Q: What stands out at this site on the target, an acyl-CoA dehydrogenase/oxidase C-terminal domain-containing protein from Alphaproteobacteria?

A: A phenylalanine, whose ring meets several side chains from the first helix of a 66-residue minibinder. The complexes here are modelled, and every binding outcome is a prediction drawn from them.

Q: The target reads: MDRTRPVTDISFDNVPAQRLDAANQPLAAARRVLDAGRVLLAADTLGAAQRMLDRAVAFAKERVQFGRVIGSFQGVKYMLADCVTMLDPCRALVWYAAYAQDALPEEARLTACHAKAHLGDVGREVARITTEVHGGMGFTDLLGLHYWFKRISFNRQILGGPERCREEAAELQGWLAGA

The starting binder, our first parent, reads: GEDDFEEFSKLMREVLRLAYEILRNKKDSEKKIEKMKKILKKAVKYNIENYDYDEEIKKIKEFLLN

Binder Phe5 lies against target Tyr147, Lys150, Arg151 and Phe154, and binder Ser9 against Phe154. Should F5W with S9V improve binding?

A: No, expect a large decline. Val9 keeps Phe154, but Trp5 loses it, perhaps because the larger ring fits poorly.

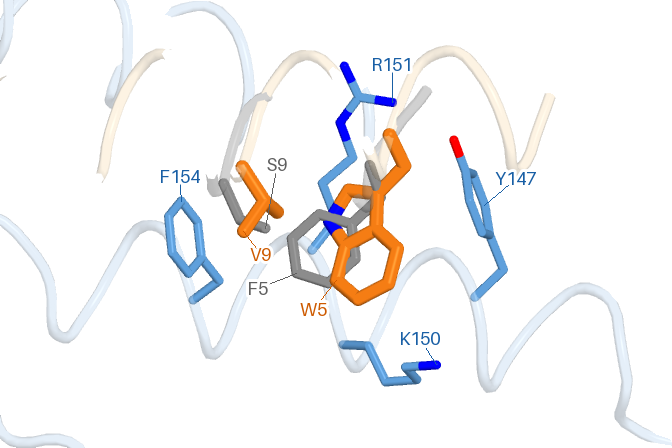
F5W and S9V beside target Tyr147, Lys150, Arg151 and Phe154, with old side chains gray, new ones orange and target residues blue. Only one of the repeated predictions is pictured each time, with dashes for its possible hydrogen bonds; the text goes by what most predictions agree on, which may be fewer bonds.

Q: Binder Lys37 touches target Val15 and Val33; binder Ile60 touches Leu53, Val57 and Val84. Which way would K37V with I60M move binding?

A: Sharply downward, most likely. Met60 adds target Asp54, while Val37 reaches only Pro16. Binder Glu2 also loses its salt bridge to Lys150, so the damage may extend beyond the swaps.

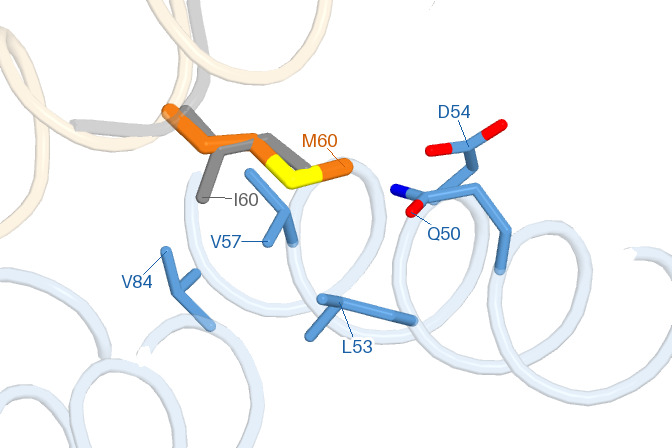
I60M near target Leu53, Asp54, Val57 and Val84.

Q: K37E changes that same lysine, and D52E a binder loop residue with no lasting contact. Is this mutant an improvement?

A: No, a predicted step backward. Glu37 keeps only target Val33, and Glu52 stays free. Both replacements for Lys37 lose Val15, so its long chain may help.

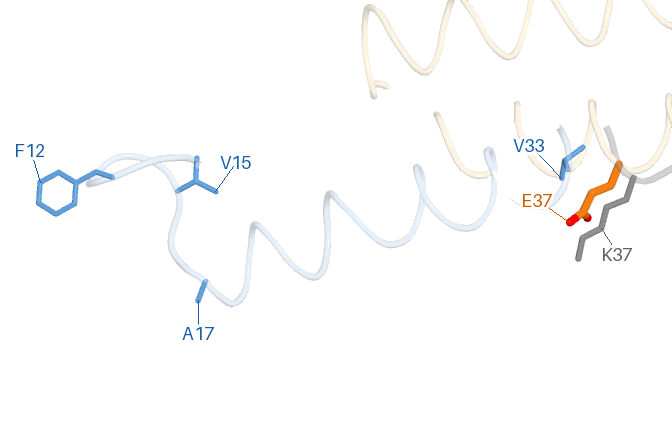
K37E near target Val15 and Val33.

Q: Binder Glu49 grazes target Arg51; binder Tyr51 touches Gln50 and Arg51 and hydrogen-bonds to Asp54. Will E49M with Y51M bind worse?

A: No, about equally, by prediction. Met49 reaches target Ala43 and Leu46, possibly offsetting the hydrogen bond Met51 cannot make.

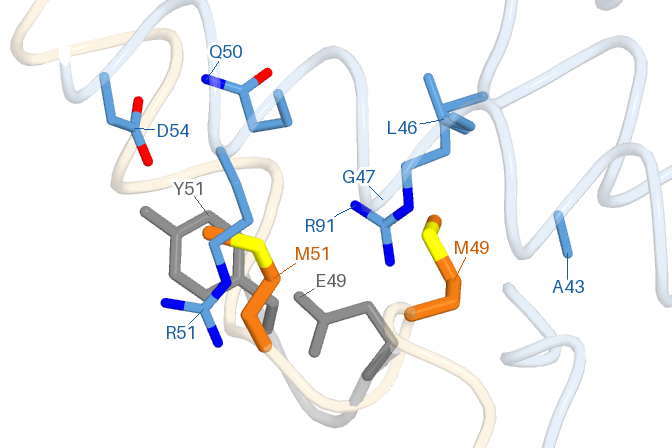
E49M and Y51M near target Ala43, Leu46, Arg51 and Asp54.

Q: Binder Glu30 has no regular partner, and binder Ile33 covers target Pro26, Ala29 and Ala30. Should we expect a gain from E30I with I33A?

A: No, expect a decline. Ala33 loses Pro26, which Ile30 only brushes, probably leaving that nonpolar patch less covered.

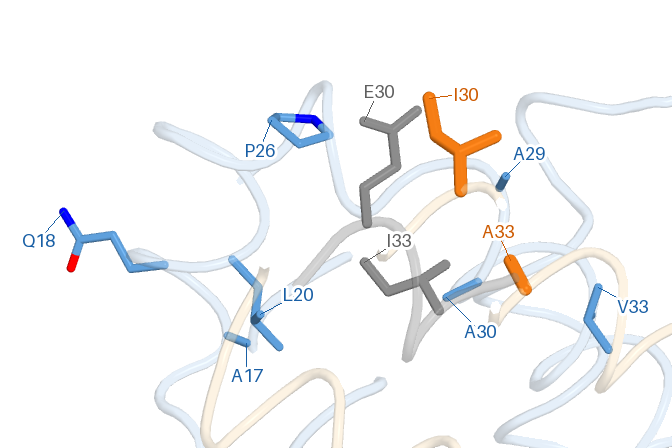
E30I and I33A near target Pro26, Ala29 and Ala30.

Q: Binder Asn47 rests on target Leu40 and Asp44, hydrogen-bonding to the former's backbone and to the latter. Binder Asn50 skims Pro6. Where would N47L with N50D take binding?

A: Upward, most likely, so this becomes the parent. Leu47 keeps both neighbors without the hydrogen bonds, and Asp50 grazes target Arg51. The binder shifts, its Tyr51 now bonding to Arg91. Nonpolar packing on target Leu40 may help, though the shift clouds the cause.

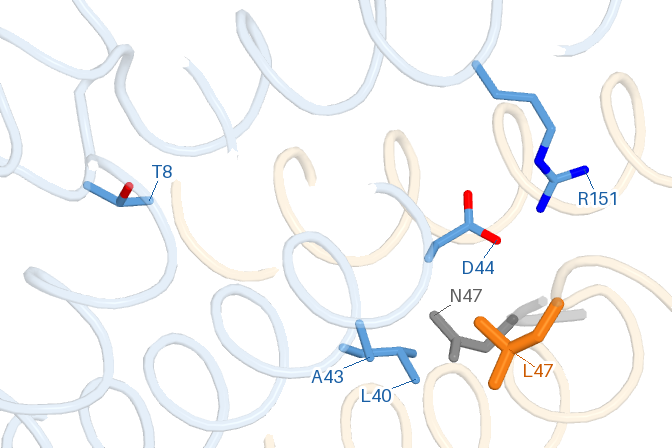
N47L near target Leu40 and Asp44.

Q: In this parent, binder Phe5 retains its contacts and binder Glu56 touches target Val94 and Trp95. Is F5W with E56F an improvement?

A: No, a predicted setback. Phe56 spreads over target Val39, Leu40, Ala43, Val94 and Ala98, but Trp5 loses Tyr147 and Phe154, which may outweigh that.

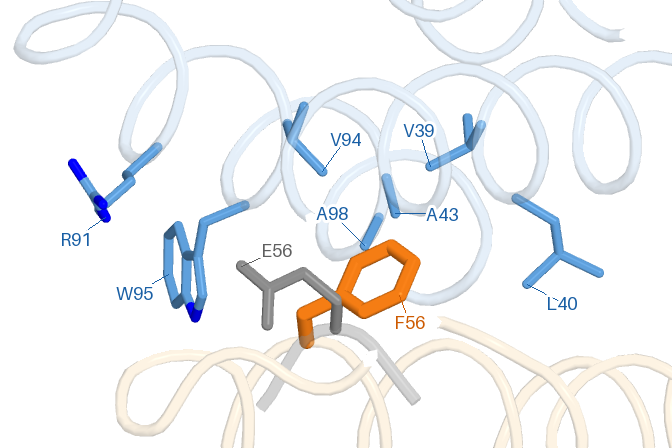
E56F near target Val39, Leu40, Ala43, Val94 and Ala98.

Q: Pair F5W instead with D50E, where the binder's aspartate grazes target Arg51. Will that bind worse?

A: Yes, far worse in the model. Glu50 still only grazes Arg51, and Trp5 again loses both aromatic partners. Tryptophan is the likely common problem, though it never appears alone.

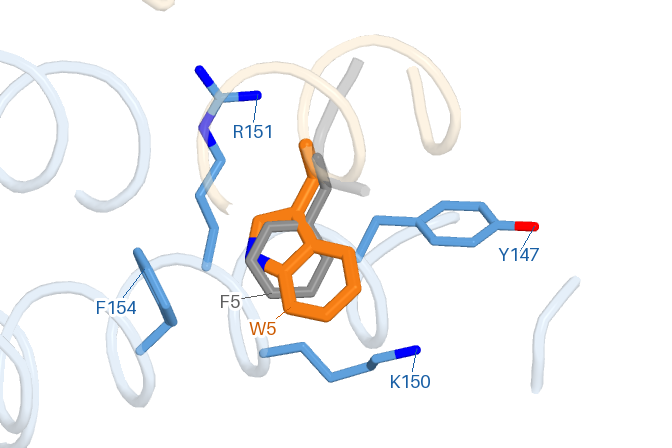
F5W beside target Tyr147, Lys150, Arg151 and Phe154.

Q: Binder Leu23 now has no stable contact, and binder Tyr53 lies on target Ala43 and Gly47. Should L23E with Y53D help?

A: Yes, improvement is expected, and both swaps carry forward. Glu23 forms a salt bridge with target Arg19, Asp53 with Arg51, and binder Asp50 with Arg151. Matching acids to these arginines plausibly explains the gain.

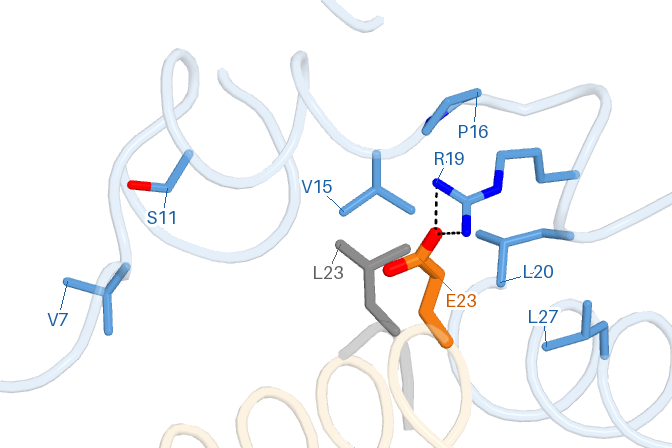
L23E near target Arg19 and Leu20.

Q: Binder Leu47 touches target Leu40, Ala43 and Asp44, while binder Lys61 now lacks a partner. Which way would L47V with K61L go?

A: Probably upward, making this the parent. Val47 keeps Leu40 and Asp44, Leu61 takes over Ala43, and binder Asn66 hydrogen-bonds to Asp102. The two nonpolar side chains may share this surface better.

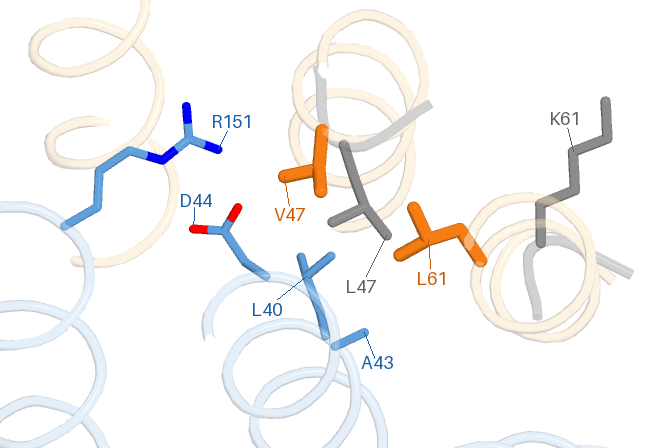
L47V and K61L near target Leu40, Ala43 and Asp44.

Q: Binder Phe5 sits as before, and binder Glu56 now forms a salt bridge with target Arg91. Does F5H with E56I improve on the parent?

A: No, it is predicted to be on par. Ile56 touches Arg91 without the charge pairing. His5 loses Lys150 but keeps Tyr147, Arg151 and Phe154, suggesting a compact ring suffices.

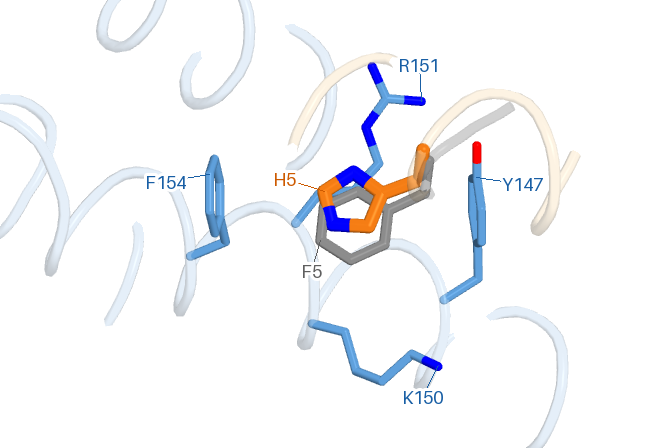
F5H beside target Tyr147, Lys150, Arg151 and Phe154.

Q: Binder Ala19 touches target Leu34, and binder Ile60 now touches Val94 and Trp95. Will A19F with I60F bind worse?

A: No, about equally in the model. Phe19 adds target Leu27, Ala30 and Arg31, and Phe60 adds Arg91. Binder Met36 loses Leu34 and Phe63 loses Trp95, so the bulk may just redistribute packing.

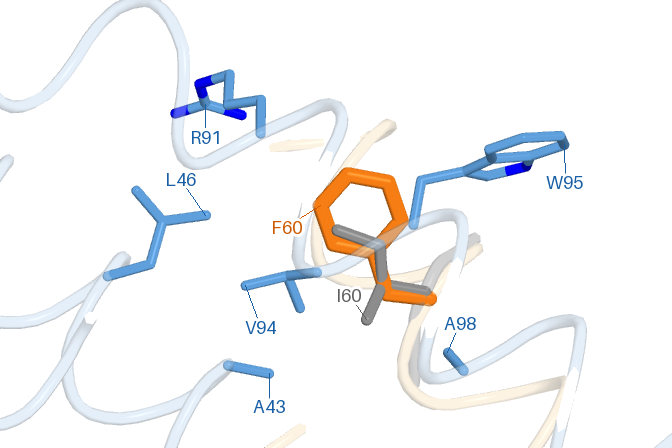
I60F near target Arg91, Val94 and Trp95.

Q: Binder Asp54 pairs with target Arg91, and binder Phe5 is still against Tyr147, Lys150, Arg151 and Phe154. Should F5E with D54W improve things?

A: No, expect a steep decline. Glu5 loses Phe154 and only skims the others, Trp54 trades the salt bridge for Ala43, and the binder shifts. Losing either the ring or the charge pair could be responsible.

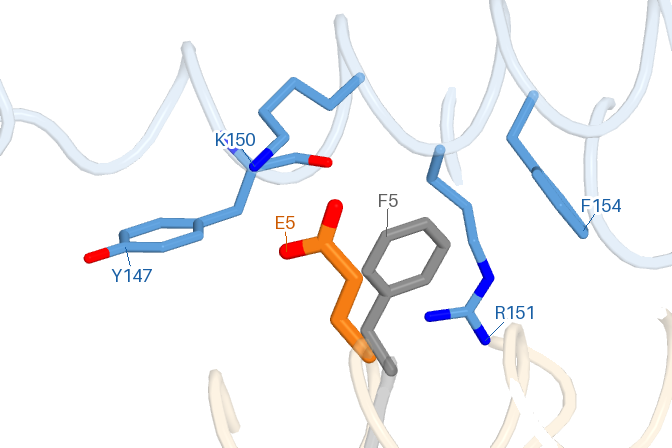
F5E beside target Tyr147, Lys150, Arg151 and Phe154.

Q: Binder Tyr51 now hydrogen-bonds to target Asp44 and Ala48 and touches Gly47, Arg51 and Trp148. Binder Phe63 touches Trp95, Ala98 and Tyr99. Where would Y51F with F63Y move binding?

A: Probably nowhere. Phe51 keeps the packing without the hydrogen bonds, and Tyr63 adds target Asp102. The hydroxyl at 51 seems dispensable, unless Tyr63 compensates.

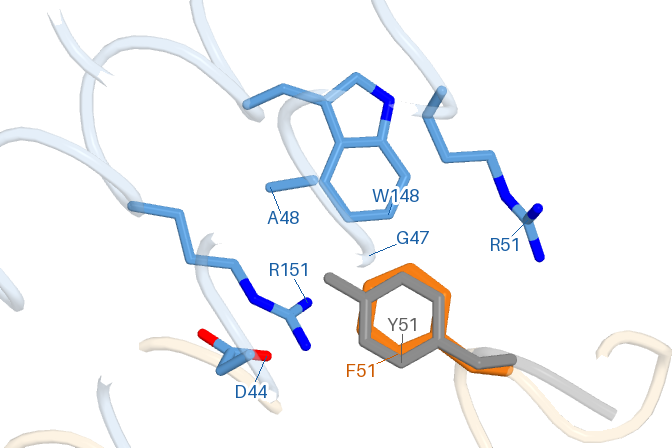
Y51F near target Asp44, Ala48, Arg51 and Trp148.

Q: Binder Lys26 touches target Leu27. Binder Asp50 makes a backbone hydrogen bond to Arg51 and a salt bridge to Arg151. Is K26E with D50N an improvement?

A: No, a predicted tie. Glu26 loses contact, and Asn50 keeps only the backbone bond. Binder Asp4 takes up Arg151, possibly replacing the lost charge pair.

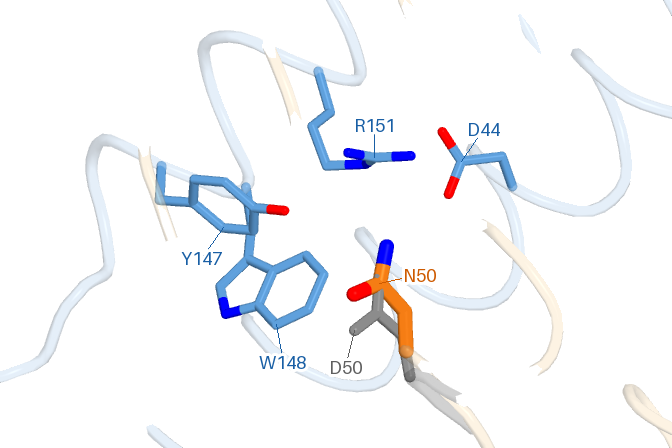
D50N near target Asp44, Trp148 and Arg151.

Q: Which design comes out best?

A: The parent carrying L23E, N47V, N50D, Y53D and K61L. It is predicted to bind far better than the start, with a confidently modelled interface, although the Glu23 salt bridge is not among its final contacts.

Its sequence is: GEDDFEEFSKLMREVLRLAYEIERNKKDSEKKIEKMKKILKKAVKYVIEDYDDDEEIKKILEFLLN

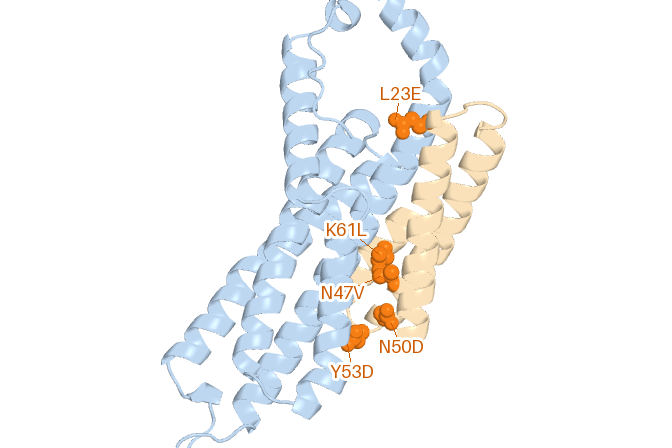
The final complex, with the target pale blue, the binder pale orange and side chains that differ from the start as orange spheres.

Q: What does this target want from a binder?

A: Since the swaps come in pairs, individual preferences are inferences. The predictions favor a compact ring at binder position 5, joining Phe8, Ser9 and Met12 around target Phe154. They favor nonpolar side chains at binder 33 against Pro26, 47 against Leu40, 61 against Ala43, and 60 and 63 against Trp95. Acids at binder 50, 53 and 54 suit target Arg151, Arg51 and Arg91, though asparagine is tolerated at 50. They argue against tryptophan or glutamate at 5, shrinking Ile33, and replacing Lys37 with valine or glutamate.